Mutating a nanobody against a Planctomycetota DUF3224 protein

The surface covered by this nanobody was a patch of beta strands and adjoining loops on the DUF3224 domain-containing protein from Planctomycetota bacterium. It offered a mixture of aromatic rings, small hydrophobic residues, exposed backbone and charged side chains. Every structure and binding outcome described here was computed, not measured.

Target sequence: MPTANATFKIASWKEEPYTTEPQKMVQAHVARTFEGDLEGTSHTEYLMAYTPAGASFVGLERFTGKLKGKEGTFVFQREGDVGADGVVHERFHIIAGSGTGKLEGISGKGTWDSGHADSYPIAFEFTL

Starting nanobody: EVQLVESGGGLVQAGGSLRLSCVASGIDISDSFMAWYRQPPGNERDWVATIWDEFIGYADSVKGRFTVSRDNAKNTLYLQMNSLEPEDTATYYCWDFFRSIWGQGTLVTVSS

Predicted complex (target, then binder):
Amino acid sequence: MPTANATFKIASWKEEPYTTEPQKMVQAHVARTFEGDLEGTSHTEYLMAYTPAGASFVGLERFTGKLKGKEGTFVFQREGDVGADGVVHERFHIIAGSGTGKLEGISGKGTWDSGHADSYPIAFEFTL
Amino acid sequence: EVQLVESGGGLVQAGGSLRLSCVASGIDISDSFMAWYRQPPGNERDWVATIWDEFIGYADSVKGRFTVSRDNAKNTLYLQMNSLEPEDTATYYCWDFFRSIWGQGTLVTVSS
Repeated sequence: MPTANATFKIASWKEEPYTTEPQKMVQAHVARTFEGDLEGTSHTEYLMAYTPAGASFVGLERFTGKLKGKEGTFVFQREGDVGADGVVHERFHIIAGSGTGKLEGISGKGTWDSGHADSYPIAFEFTL
Repeated sequence: EVQLVESGGGLVQAGGSLRLSCVASGIDISDSFMAWYRQPPGNERDWVATIWDEFIGYADSVKGRFTVSRDNAKNTLYLQMNSLEPEDTATYYCWDFFRSIWGQGTLVTVSS
């Protein structure tokens, strides 16, 4: 399975609490920029729950740009948690049927684990 | 624009205390998932403590000696450091996890 290797940065992050009792839950609106085998931008809508162990989240993210030179869009689903030590443990998969343009038919998956960083390495295992 | 500014560092003798501040702008600290990290001279940054909602977690090396708190009215995160040891010598940073923003750091030197 081919691998696309990239880095991303958080361009914006805004949370809106939608419940505060008994536990805080938020919707998060996030924009990212990508460099490397993915070149482009993305927007994510997360739902997040704060717990005594940290936070847990799910999200849907639309990427717009180029994957290894092929232009289009796709959506991937993220899920994971962050512990008290700030370490994120995440897995994701590309939603089959979400690809457009030169990315029609894309599928794939990956994992992403990270603590503190200025930019974040990420790898997609994909088929096109 | 989000900014974090640490202050309160300085020279202190072993057994002493310091209180660090991290003033935030561009975010509401009451809605933040934030941490203190420290970077000893010549070493990587180490996690110290995290605050999220009403919860706080501490690294084992600082439990019982360090206390995190916040003042939402002043949009400020605090680190109260007691019973300081020479091994606590480091530049201390506050960090917003989800926005991936660091402060510039404040130096703490603990002399024996």

Numbering runs sequentially along each chain, not by an antibody scheme. Each step was made on the current lead, the best design up to that point, and its mutations were carried forward only where stated.

1. Changing tryptophan 52 to methionine in CDR2, with phenylalanine 98 to tyrosine and arginine 99 to phenylalanine in CDR3, left the ranking about the same. Met52 still lay against target Tyr50 and Gly54 and reached Val82, but lacked the tryptophan's hydrogen bonds to the target backbone at Thr51 and Gly54. Binder Tyr98 stayed on target Trp13, while Phe99 only grazed the surface. New contacts elsewhere may have offset the losses.

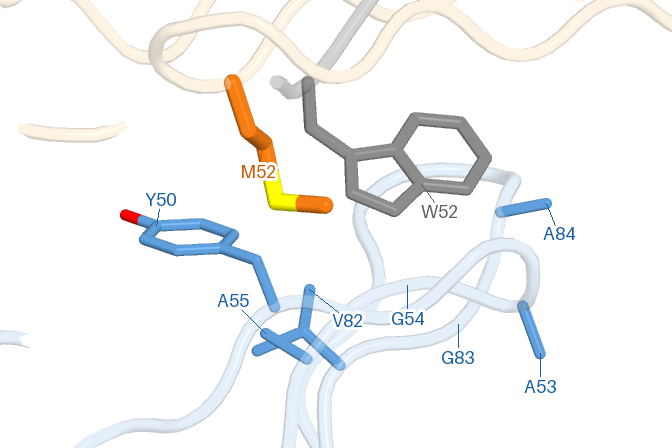
Tryptophan 52 to methionine, with the old side chain gray, the new one orange, and target residues including Tyr50, Gly54 and Val82 blue. Only one of the repeated predictions is pictured each time, with dashes for its possible hydrogen bonds; the text follows the consensus of the predictions, so the two can differ.

2. Threonine 50 to glutamate in CDR2, plus phenylalanine 97 to aspartate and phenylalanine 98 to leucine in CDR3, gave a far poorer predicted binder that could not be placed reliably. Binder Thr50 had hydrogen-bonded to the backbone of target Ala84, and the two rings had covered target Val82, Gly86, Trp13 and Met48. Burying carboxylates there would probably be costly, though no mutation was tested alone.

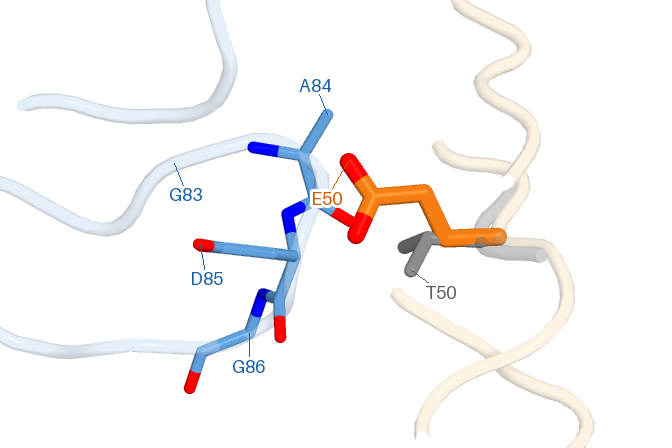
Threonine 50 to glutamate, overlaid on the earlier pose beside target Ala84 and Asp85.

3. With aspartate 31 to tyrosine in CDR1 and phenylalanine 55 to tyrosine in CDR2, predicted binding was stronger. Position 31 traded a salt bridge to target Lys24 for packing against Pro17 and Lys24, and its backbone hydrogen-bonded to target Tyr50. Binder Tyr55 added that same tyrosine to its contacts with target Thr51 and Pro52. Either mutation could have helped, and both entered the current lead.

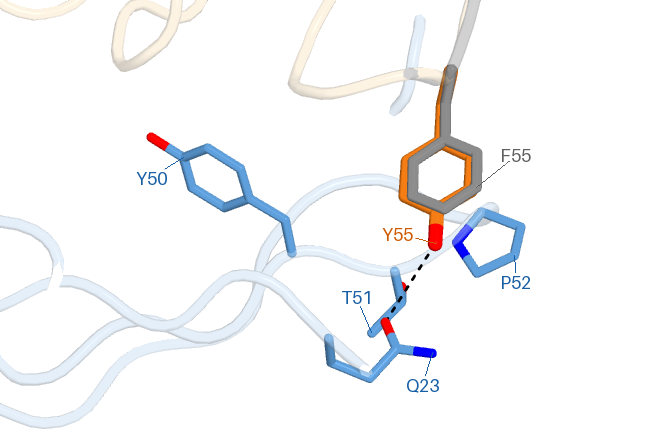
Phenylalanine 55 to tyrosine beside target Tyr50, Thr51 and Pro52.

4. Glutamate 54 to arginine and glycine 57 to alanine in CDR2, together with phenylalanine 98 to histidine, made no clear difference to predicted binding. Where the glutamate had no stable partner, Arg54 reached target Glu21 and the backbone of Thr20. However, His98 kept target Trp13 without Met48, and binder Tyr31 lost its recent contacts, so gains and losses may have cancelled. Ala57 only brushed target Ala84.

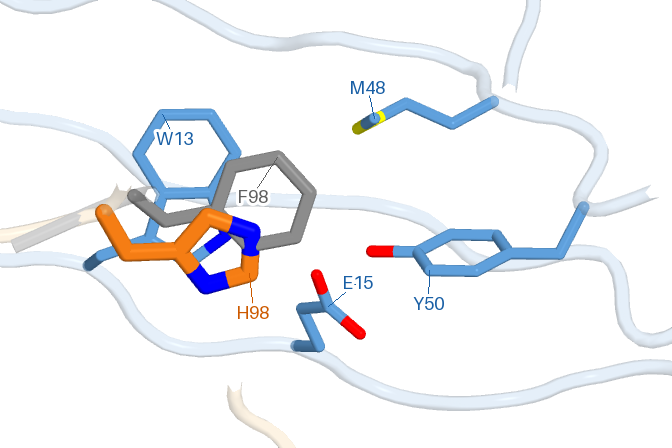
Phenylalanine 98 to histidine among target Trp13, Glu15, Met48 and Tyr50.

5. Returning tyrosine 55 to phenylalanine while changing serine 100 to aspartate in CDR3 ranked far worse, leaving the binding mode uncertain. Binder Ser100 had hydrogen-bonded to target Tyr120. Since the starting design tolerated Phe55, the aspartate was the likelier cause, perhaps through repulsion from nearby target Asp118.

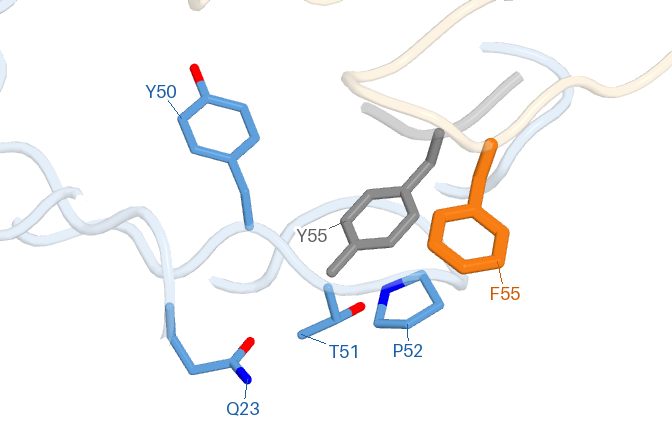
Tyrosine 55 to phenylalanine near target Tyr50, Thr51 and Pro52.

6. This step combined phenylalanine 33 to tryptophan, aspartate 53 to asparagine and phenylalanine 98 to threonine, one in each CDR. Predicted binding was much weaker, and no dependable complex emerged. Binder Phe33 had fitted against target Gly54, Ala55 and Val82, Asp53 had paired with target Lys24, and Phe98 had covered target Trp13. Crowding, lost charge and lost aromatic packing were all plausible causes.

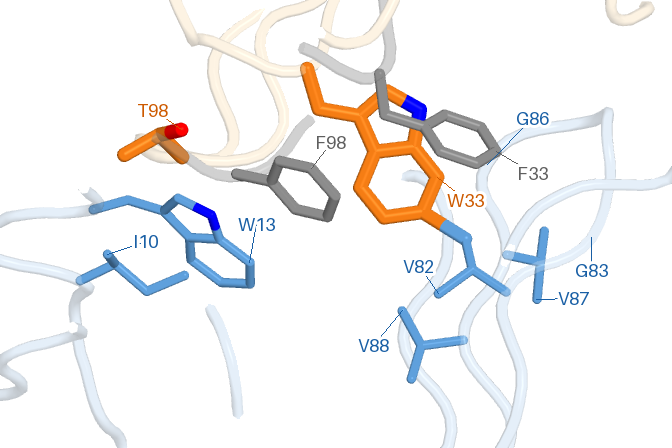
Phenylalanine 33 to tryptophan and phenylalanine 98 to threonine, with target Trp13, Val82 and Gly86.

7. Arginine 99 to leucine, alone in CDR3, ranked worse. The arginine had formed a salt bridge with target Glu15 and a hydrogen bond to the backbone of Trp13. Leucine preserved only the packing against Trp13, suggesting that the polar contacts mattered in this design.

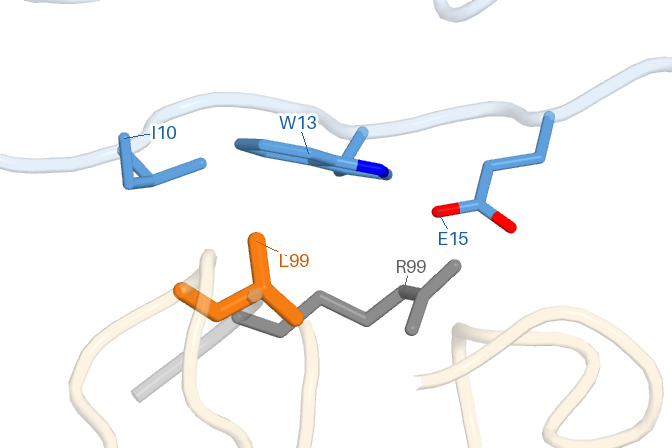
Arginine 99 to leucine beside target Ile10, Trp13 and Glu15.

8. Glutamate 54 to arginine, phenylalanine 98 to histidine and serine 100 to asparagine produced a far better predicted binder, which became the current lead. Arg54 paired with target Glu21 and hydrogen-bonded to the backbone at Thr20 and Pro22, chemistry suited to an acidic loop. His98 kept a ring against target Trp13 and added a hydrogen bond to Glu15, while Asn100 held target Tyr120 as serine had. Binder Tyr31 again lost its contacts. Step 4 shared the first two mutations, so the difference lay in gaining Asn100, keeping Gly57, or both.

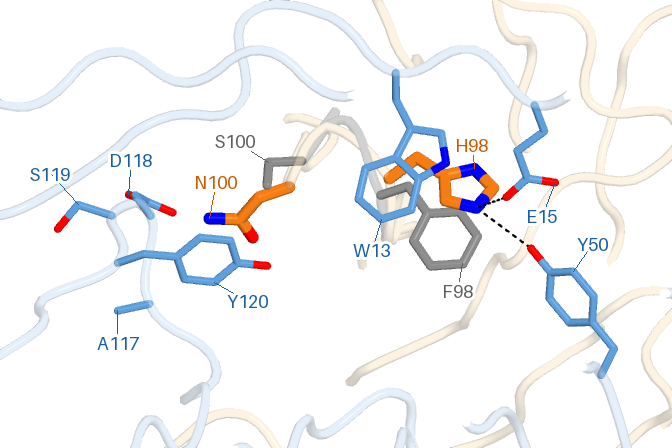
Phenylalanine 98 to histidine and serine 100 to asparagine, with target Trp13, Glu15, Asp118 and Tyr120.

9. After threonine 50 to phenylalanine in CDR2 and tryptophan 95 to serine in CDR3, the design ranked far worse and had no trustworthy placement. The original residues had met one target loop at Ala84 and Gly86, respectively. A ring may have crowded that loop, or the small serine may have left a cavity.

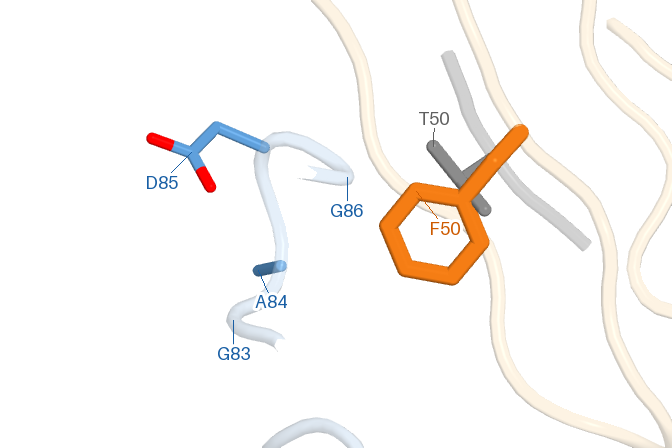
Threonine 50 to phenylalanine beside target Gly83 through Gly86.

10. Serine 32 to alanine in CDR1 left predicted binding essentially unchanged. Neither residue made lasting contact with the target, so the hydroxyl apparently contributed little.

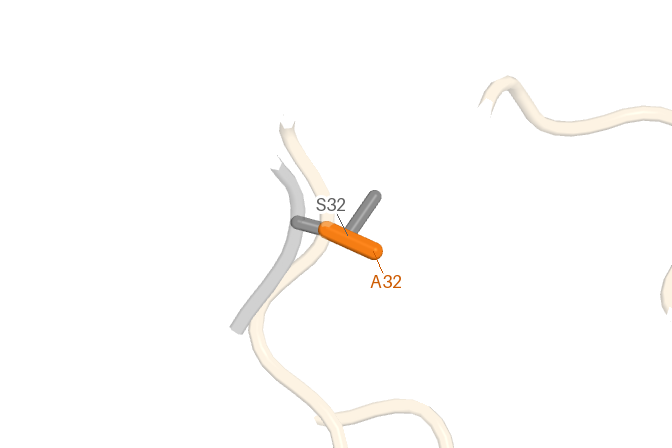
Serine 32 to alanine, with no target residue near enough to show.

11. Pairing threonine 50 to methionine with tyrosine 55 to phenylalanine made predicted binding much weaker, with no convincing docked structure. Methionine lacks a hydroxyl to offer the backbone of target Ala84, and, like the other replacements for binder Thr50, it is larger. Still, the loss of Tyr55 from beside target Tyr50, Thr51 and Pro52 was shared with step 5 and could have contributed.

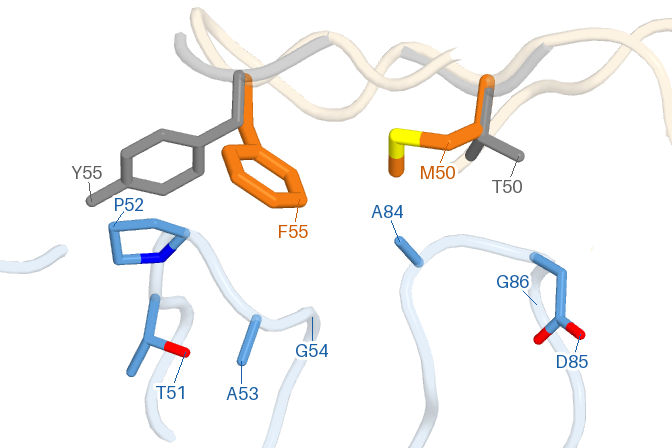
Tyrosine 55 to phenylalanine and threonine 50 to methionine, overlaid on the earlier pose near target Thr51, Pro52 and Ala84.

12. Tryptophan 52 to tyrosine, aspartate 53 to glutamine and arginine 54 to leucine ranked far worse, and the pose was unresolved. This CDR2 stretch had held the target backbone at Thr51 and Gly54, leaned on Lys24 and paired with Glu21. Replacing it all probably removed too many anchors.

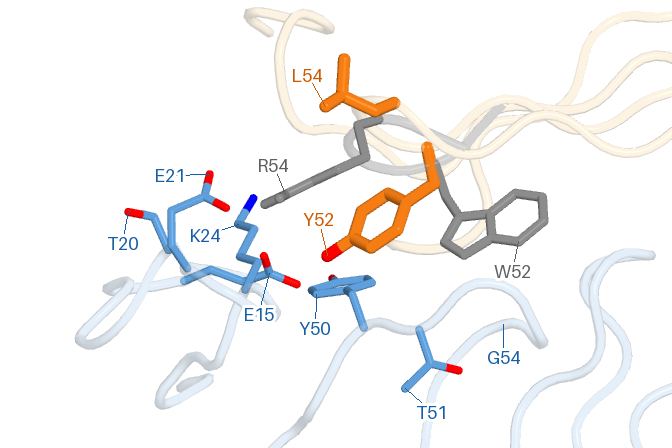
Tryptophan 52 to tyrosine and arginine 54 to leucine, overlaid on the earlier pose near target Glu21, Thr51 and Gly54.

13. Arginine 99 to leucine was tried on the current lead, ranked better and was kept. Unlike in step 7, the arginine had only rested against target Ser12, while target Glu15 was engaged by binder His98. With no salt bridge to sacrifice, leucine retained Ser12 and added hydrophobic contact with target Ile10, which likely explains the opposite outcome.

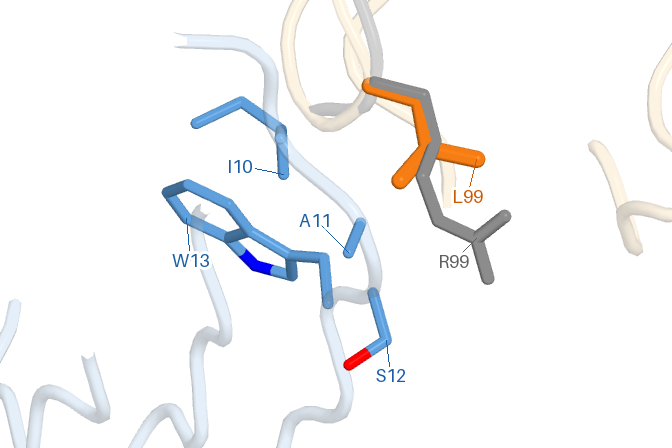
Arginine 99 to leucine beside target Ile10, Ser12 and Trp13.

14. With serine 30 to glutamate in CDR1, the ranking held level. Neither side chain engaged the target consistently, so the added charge had no evident partner.

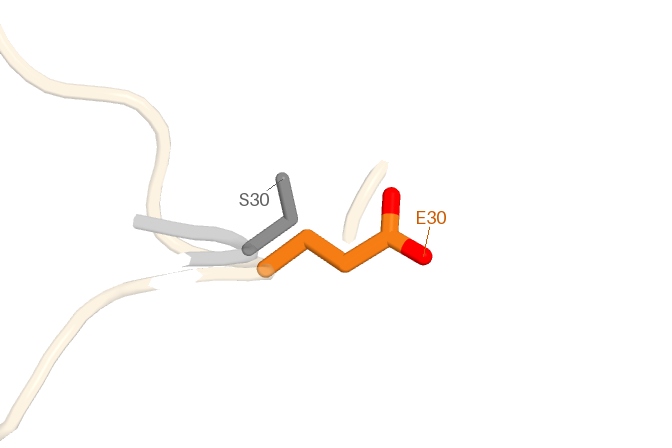
Serine 30 to glutamate, with no target residue within drawing range.

15. Phenylalanine 33 to isoleucine with arginine 54 to lysine gave a poorer predicted binder. Ile33 lost the ring's contacts with target Tyr50, Val82 and Gly86. Lys54 preserved the salt bridge to target Glu21 and the backbone bond at Pro22, but not the one at Thr20. Either loss could have counted.

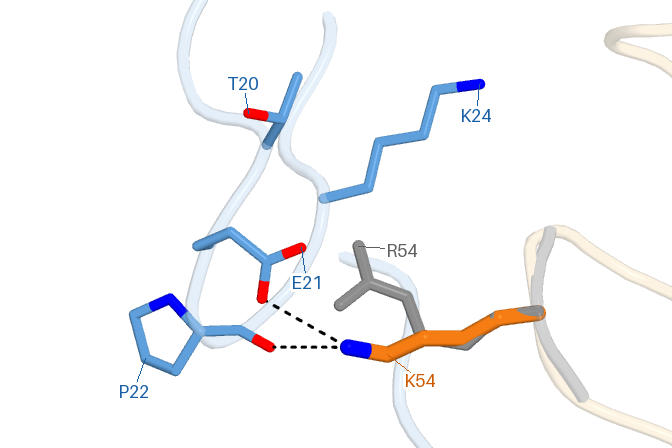
Arginine 54 to lysine beside target Thr20, Glu21 and Pro22.

16. Phenylalanine 33 to isoleucine by itself weakened predicted binding. Isoleucine touched target Tyr50 but missed Val82 and Gly86, suggesting that a branched side chain could not span the patch as the ring did. This mutation could therefore account for step 15 without any penalty from lysine.

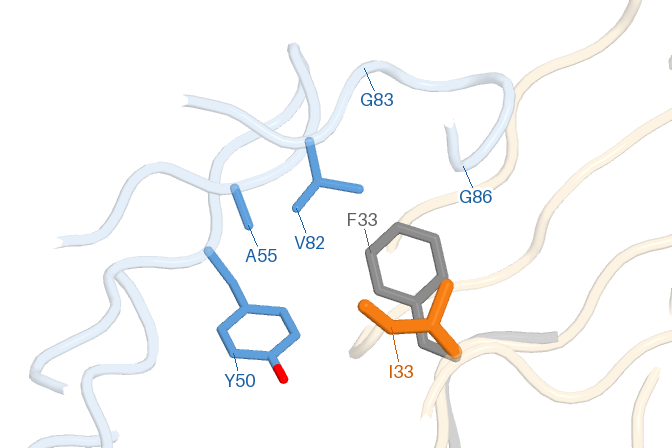
Phenylalanine 33 to isoleucine among target Tyr50, Val82 and Gly86.

17. Reverting tyrosine 31 to aspartate ranked about the same. Both residues merely skimmed target Lys24. The tyrosine's contacts had disappeared in step 8, so there was presumably little left to lose.

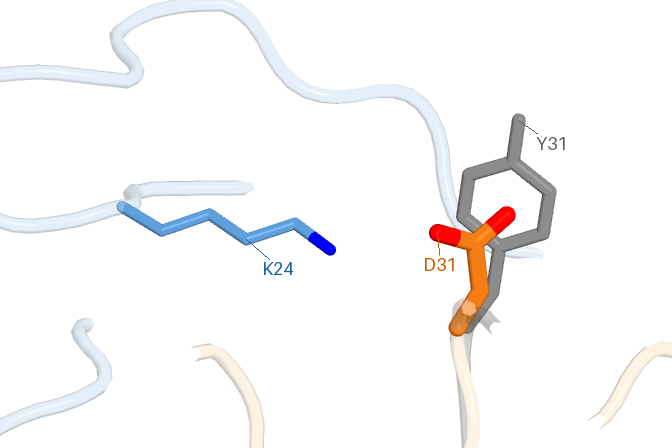
Tyrosine 31 to aspartate near target Lys24.

18. Arginine 54 to tyrosine plus asparagine 100 to aspartate yielded a far poorer predicted binder with no reliable orientation. Tyrosine could not replace the salt bridge to target Glu21. Binder Asn100 had hydrogen-bonded to target Tyr120 and the backbone of Asp118, and aspartate would exchange its donor group for a negative charge near that acid. This echoed step 5, although neither step isolated the aspartate.

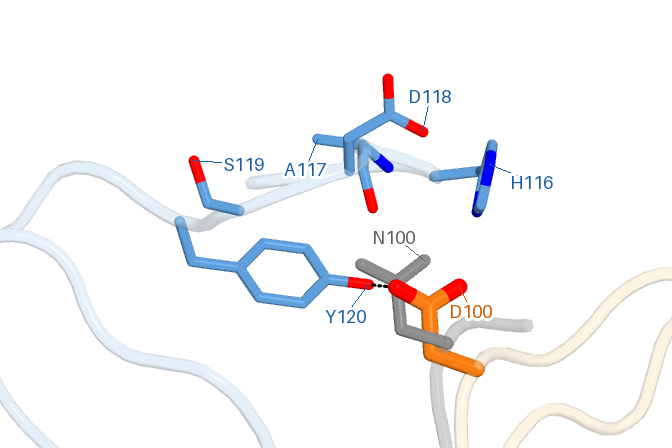
Asparagine 100 to aspartate beside target Asp118 and Tyr120.

19. Aspartate 28 to asparagine in CDR1 had no appreciable effect on predicted binding. The position lacked a stable target contact with or without its charge.

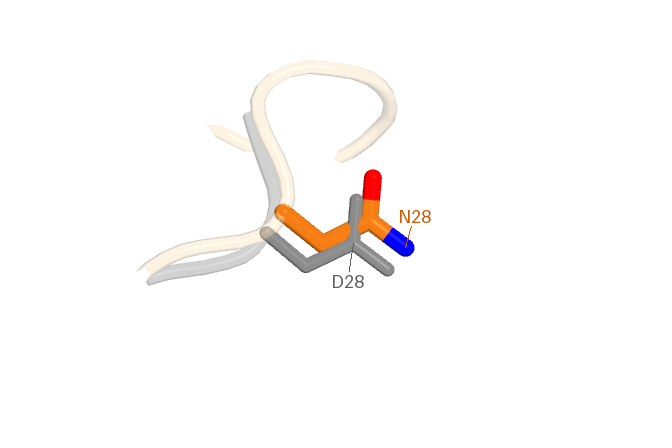
Aspartate 28 to asparagine, with no target residue close enough to appear.

The best design came from step 13. It ranked far better than the start, had a confidently predicted interface, and carried the new residues Tyr31, Arg54, Tyr55, His98, Leu99 and Asn100.

Final nanobody: EVQLVESGGGLVQAGGSLRLSCVASGIDISYSFMAWYRQPPGNERDWVATIWDRYIGYADSVKGRFTVSRDNAKNTLYLQMNSLEPEDTATYYCWDFHLNIWGQGTLVTVSS

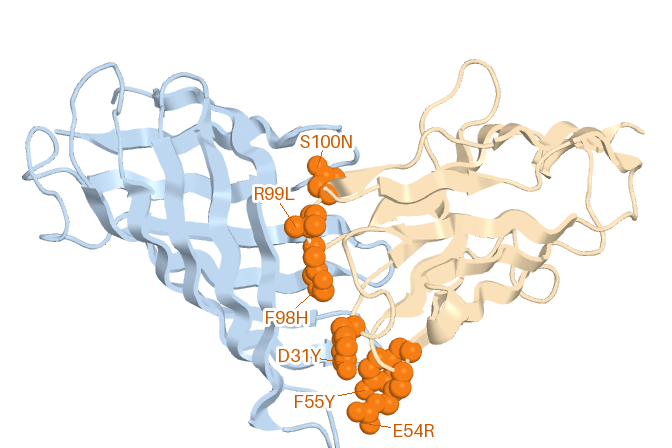
The final complex, with the target pale blue, the binder pale orange and side chains that differ from the start as orange spheres.

For this target, the predictions favored an aromatic centre: binder Phe33 across target Tyr50, Val82 and Gly86, binder Trp52 and Tyr55 around target Thr51 and Pro52, and binder Trp95 and Phe97 over target Gly86 and Val82, respectively. A small polar Thr50 on the binder met the target's Ala84 loop, supported by framework Tyr37 and Trp47. Around that centre they favored a positive residue at 54 for target Glu21, a hydrogen-bonding ring at 98 for target Trp13 and Glu15, and a neutral polar residue at 100 for target Tyr120. Leucine at 99 was preferred only once the arginine there had lost its salt bridge.

Binder positions 28, 30, 32 and eventually 31 tolerated the mutations tried. The predictions disfavored isoleucine at 33 directly. On the less certain evidence of combined mutations, they also argued against larger residues at 50, acids at 97 or 100, and uncharged replacements for Arg54.